Designing a minibinder for ATP synthase subunit delta

The target is ATP synthase subunit delta from a Chlorobiota bacterium, possibly just one domain of it. The site spans helices, strands and loops, with nonpolar side chains flanked by charged ones.

Target: MASSTRIAQRYASALMDQALSDGSLEIINNDFQTIMTTVRASDELVAVLNSPVIRHNAKVSILKEVFGSTVSPLMMNFLIMLAEKRRESILPDIAAAFTDMYNEEKKLIPVSFTSAVEIDDAMRSKLIDTIAKRTGKTVLPTFTIDAALKGGITIRIADTMIDASLRHQLDMLYRELTGSAAHSSV

Starting binder: DKMTYREKLEKYKKNAEKIIEKFEKKMKKALKEGSEEGMKKAMKEFNADMIVNFINFKFDLQE

Residues numbered up to 63 here belong to the two-helix binder, and those above 100 to the target. All structures and binding effects are model predictions, so experiments might show something different.

Q: Binder Lys58 rests against target Ile162, while Asn47 grazes Leu166 and Gln62 grazes Thr160. Is N47M/K58I/Q62A tolerated without loss of predicted affinity?

A: Yes, predicted affinity even improves, making this the working design. Met47 and Ile58 keep those partners, while Ala62 loses its own. Isoleucine may suit nonpolar Ile162 better than lysine, though no mutation is tested alone.

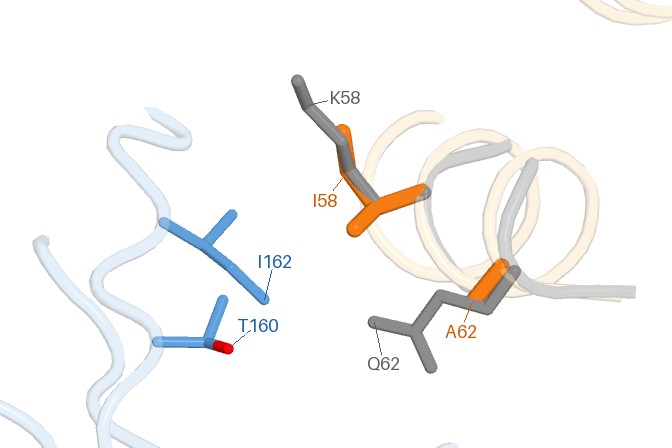
K58I/Q62A near target Thr160 and Ile162, with old side chains gray, new ones orange and target residues blue. These views use one predicted model apiece and draw its polar contacts as dashes; the text follows the consensus of the predictions, so the two can differ.

Q: Lys13 touches Leu173, Ile55 meets Thr130 and Ile155, and Phe59 covers Ile131, Arg134 and Thr135. Is modelled binding enhanced by K13Y/I55K/F59Y?

A: No, it is greatly diminished, and no reliable binding pose emerges. Burying lysine's charge near Ile155 is a plausible cause.

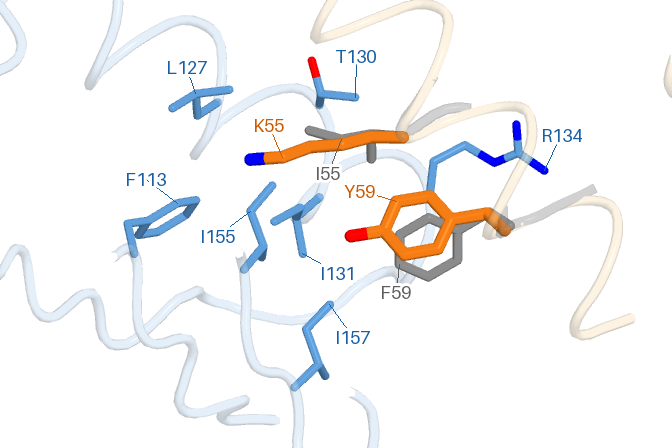
I55K/F59Y overlaid on the earlier pose, near target Ile131, Arg134 and Ile155.

Q: Lys13 touches Leu173, Val52 meets Lys126 and Thr130, and Asp60 forms a salt bridge with Arg134. Does K13R/V52A/D60E compromise predicted binding?

A: Yes, severely. Arg13 and Ala52 keep their partners, but Glu60 only grazes Arg134, which also loses its hydrogen bonds with Asn56. That disruption and alanine's smaller surface may both contribute.

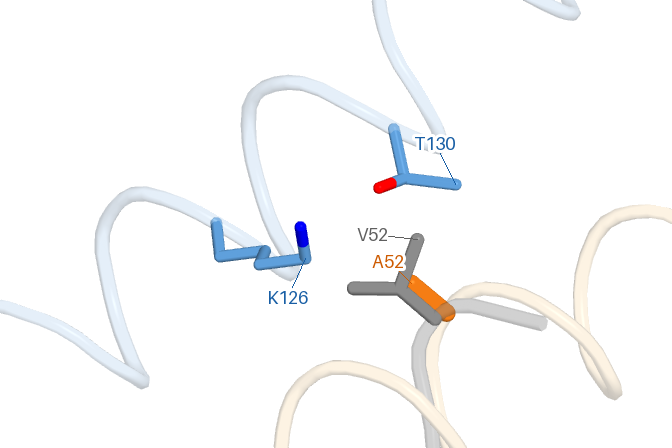
V52A beside target Lys126 and Thr130.

Q: Ala48 touches Met123, Ile51 meets Ile153 and Ala164, and Phe59 covers the Arg134 region. Is A48E/I51M/F59E tolerated?

A: No, predicted affinity falls sharply, with no dependable pose. Two new carboxylates on largely nonpolar surfaces are probably costly.

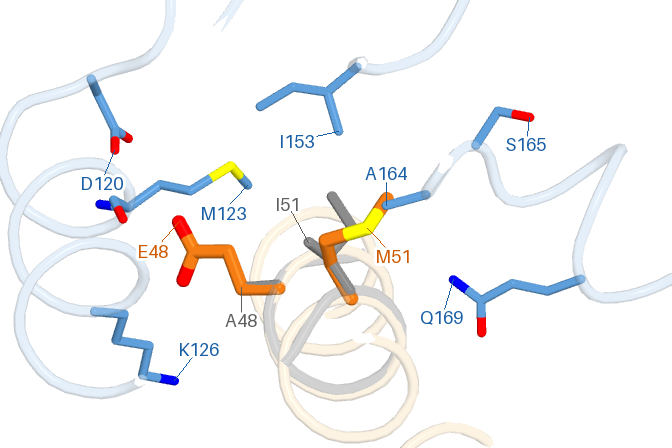
A48E/I51M overlaid on the earlier pose, near target Met123, Ile153 and Ala164.

Q: Tyr5 grazes Glu176, Tyr12 hydrogen-bonds to Gln169 and touches Met172 and Leu173, and Phe59 lies against Ile131 and its neighbors. Is binding enhanced by Y5E/Y12E/F59Y in the model?

A: No, it is much diminished, and the binder's placement becomes uncertain. Losing the Tyr12 ring may matter, although F59Y appears in both this and an earlier setback.

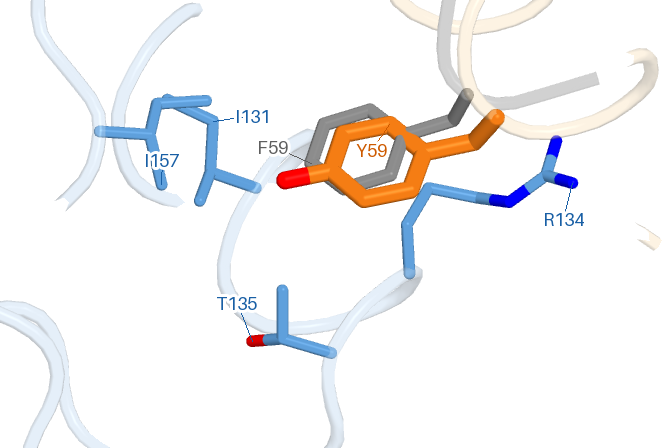
F59Y near target Ile131, Arg134, Thr135 and Ile157.

Q: Val52 meets Lys126 and Thr130, Phe54 lies between the Ile162 strand and Gln169 helix, Ile58 touches Ile162, and Glu63 pairs with Arg134. Does V52H/F54D/I58W/E63W compromise computed binding?

A: Yes, heavily, leaving no trustworthy pose. Exchanging the central ring for a short, charged aspartate is one likely cause.

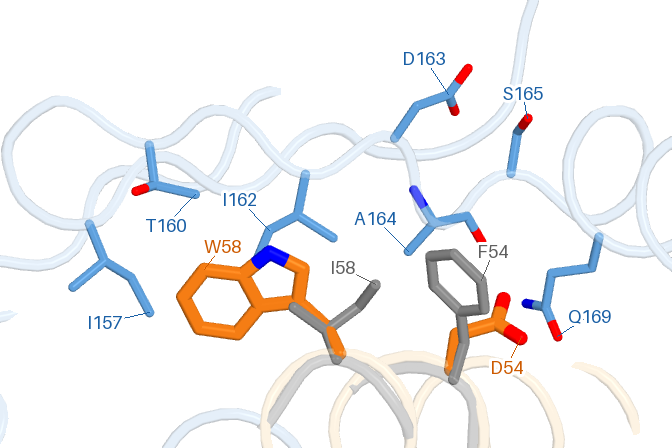
F54D/I58W overlaid on the earlier pose, near target Ile162, Ala164 and Gln169.

Q: Glu45 has no steady partner, Ala48 touches Met123, Ile51 meets Ile153 and Ala164, and Phe54 spans strand and helix. Is E45Q/A48V/I51A/F54Y tolerated?

A: Yes, and predicted affinity improves, so this variant becomes the working design. Gln45 reaches Met123, Val48 adds Ile119 and Leu127, Ala51 retains Ile153, and Tyr54 adds a hydrogen bond to His168. Lys44 also engages the Val117 loop. Broader packing and the new hydroxyl may share the credit.

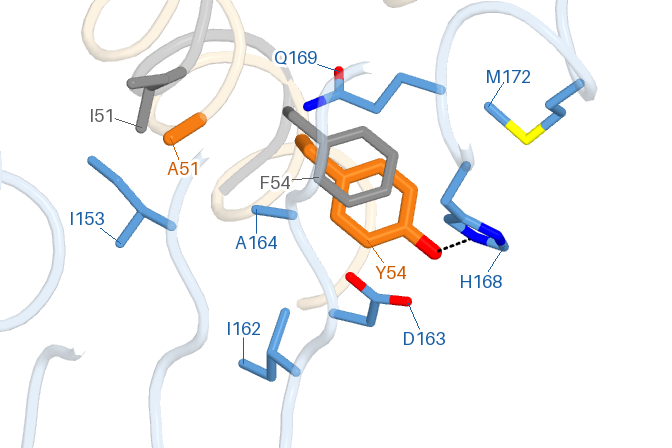
I51A/F54Y near target Ile153, Ala164 and His168.

Q: Tyr12 bonds to Gln169, Ala51 touches Ile153, and Ile55 meets Thr130 and Ile155. Is predicted binding enhanced by Y12L/A51E/I55L?

A: No, it drops steeply. Leu12 keeps only Leu173, Leu55 trades Thr130 for Ile131, and Glu51 hydrogen-bonds to Gln169. That bond probably cannot repay burying a charge against Ile153.

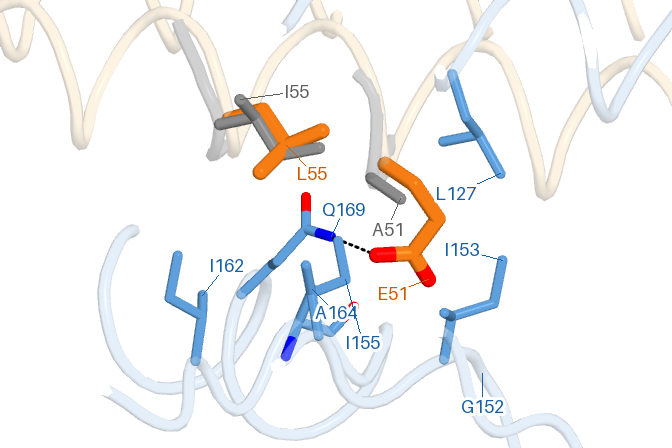
A51E/I55L near target Ile153, Ile155 and Gln169.

Q: Arg6 forms a salt bridge with Glu176, Leu9 leans on that glutamate, and Met47 now meets Gly152 and Ile153. Does R6K/L9H/M47I compromise modelled binding?

A: No, it roughly matches the working design, which is retained. Lys6 loses the bridge, His9 keeps Glu176, and Ile47 adds Leu166. The bridge may be dispensable, or offset by the added packing.

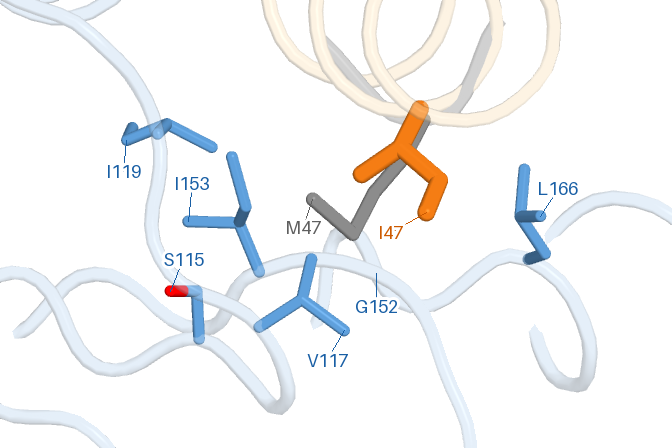
M47I near target Gly152, Ile153 and Leu166.

Q: Phe57 touches Met172, Phe59 covers Arg134 and Thr135, and Asp60 pairs with Arg134. Is F57D/F59I/D60E tolerated?

A: No, much predicted affinity is lost. Asp57 disengages, Ile59 meets Ile162 while its backbone bonds to Arg134, and Glu60 again forfeits the salt bridge. Lost aromatic packing and glutamate's extra length are both suspects.

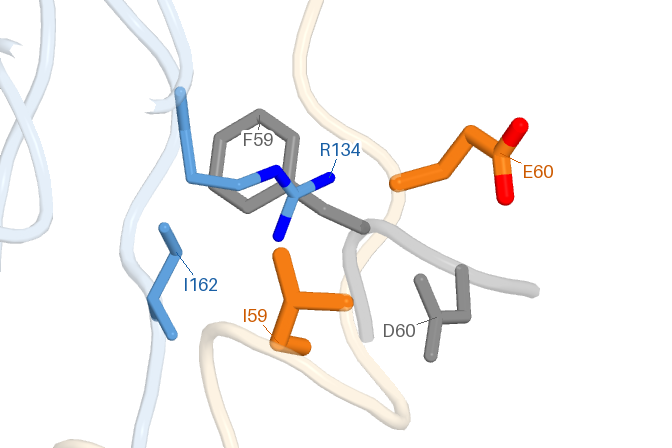
F59I/D60E near target Arg134 and Ile162, with the old binder overlaid on the new pose.

Q: Ile20 has no steady target partner, Met43 grazes Leu166, and Ala51 touches Ile153. Is computed binding enhanced by I20V/M43L/A51S?

A: No, it is essentially unaltered, and the working design stays. Val20 and Leu43 make no lasting contact, while Ser51 keeps Ile153, suggesting that a small polar group fits.

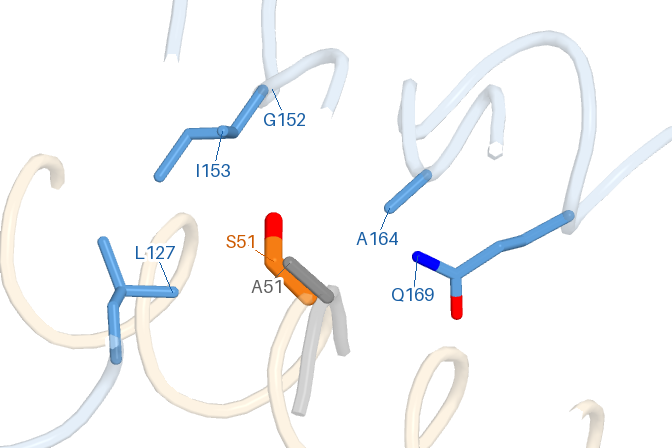
A51S near target Ile153 and Ala164.

Q: Ala16 grazes Leu173, Met50 meets Leu166 and Gln169, and Ile55 touches Thr130 and Ile155. Does A16Y/M50Q/I55M compromise predicted binding?

A: No, it is about level, though the variant is not carried forward. Tyr16 rests on Leu173, Gln50 keeps Leu166 and a backbone bond to Gln169, and Met55 adds Leu127 and Ile131. Position 55 apparently accepts another nonpolar shape.

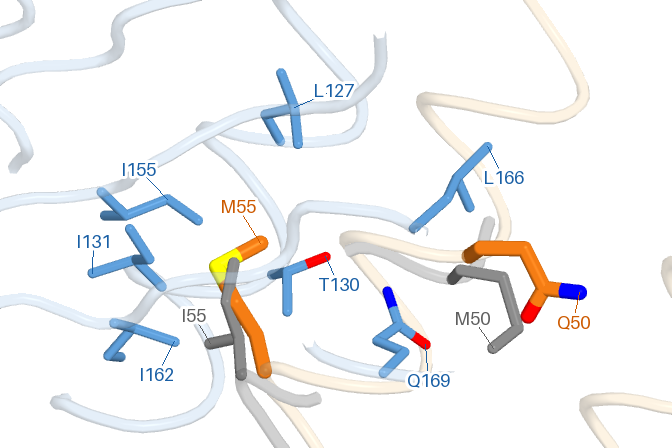
M50Q/I55M near target Leu127, Ile131, Leu166 and Gln169.

Q: Leu9 leans on Glu176, Ala16 grazes Leu173, and Ala51 touches Ile153. Is L9R/A16W/A51Q tolerated?

A: No, expected affinity falls markedly. Trp16 meets Leu173 and Gln51 keeps Ile153, but Arg9 and Arg6 lose Glu176, and Tyr12 loses Leu173. Tryptophan may displace the first helix, and glutamine may be too long and polar for its space.

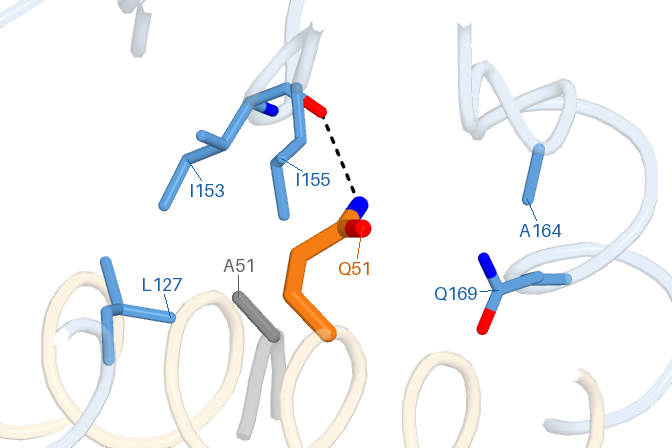
A51Q near target Ile153, Ala164 and Gln169.

Q: Leu9 touches Glu176, Ala51 meets Ile153, and terminal Glu63 pairs with Arg134. Is modelled binding enhanced by L9A/A51E/E63R?

A: No, it is greatly diminished. Ala9 loses contact, Glu51 bonds to Gln169 and the Ile153 backbone, and Arg63 sits near Arg134. Charge burial and repulsion plausibly outweigh the new bonds.

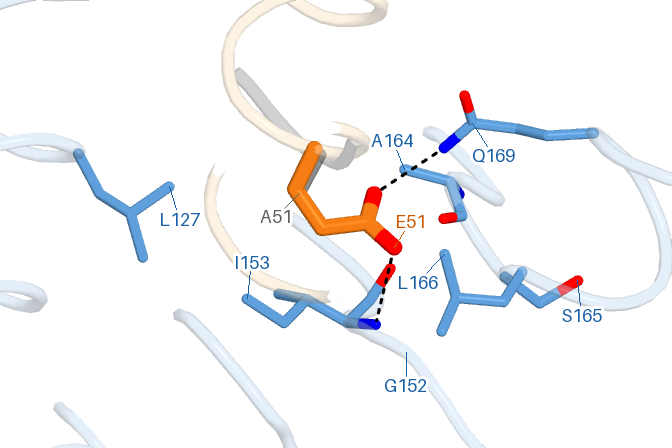
A51E near target Gly152, Ile153 and Gln169.

Q: Tyr12 engages Gln169, Met172 and Leu173, Ile20 lacks a steady partner, and Phe46 covers Leu166. Does Y12F/I20R/F46R compromise predicted binding?

A: Yes, though less drastically than the other setbacks. Phe12 and Arg20 make no stable contact, Arg46 only brushes Gln169, and Met50 loses its backbone bond. Removing the tyrosine hydroxyl and uncovering Leu166 may both loosen this region.

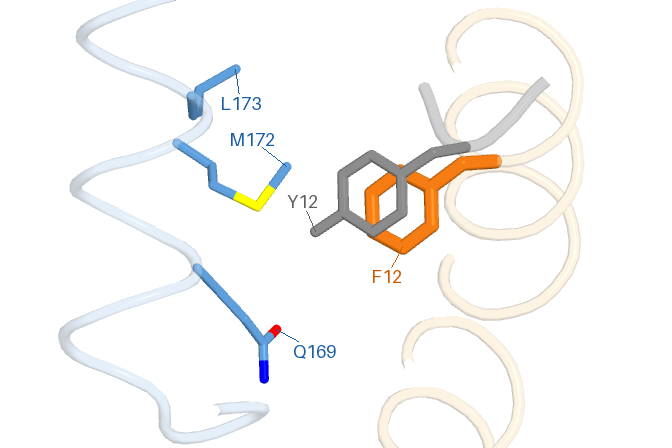
Y12F near target Gln169, Met172 and Leu173.

The best design combines N47M/K58I/Q62A with E45Q/A48V/I51A/F54Y. It is predicted to bind far better than the start, with a confidently modelled interface.

Final binder: DKMTYREKLEKYKKNAEKIIEKFEKKMKKALKEGSEEGMKKAMKQFMVDMAVNYINFIFDLAE

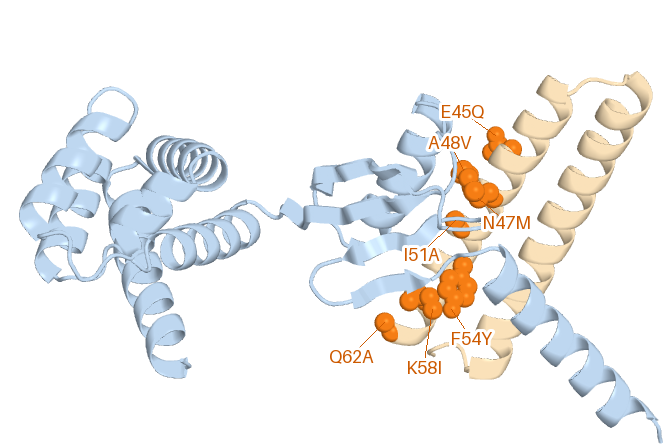
The final complex, with the target pale blue, the binder pale orange and mutated side chains as orange spheres.

The predictions favor a largely nonpolar face on the binder's second helix: methionine or isoleucine at 47, valine at 48 and 52, small alanine or serine at 51, tyrosine at 54, isoleucine or methionine at 55, isoleucine at 58, and phenylalanine at 46, 57 and 59. Around it, they favor keeping Tyr12 against target Gln169, and Asn56, Asp60 and Glu63 around target Arg134. They disfavor charges within that face, long side chains at 51, glutamate at 60 and positive charge at 63. Because the mutations come in groups, each preference remains an inference.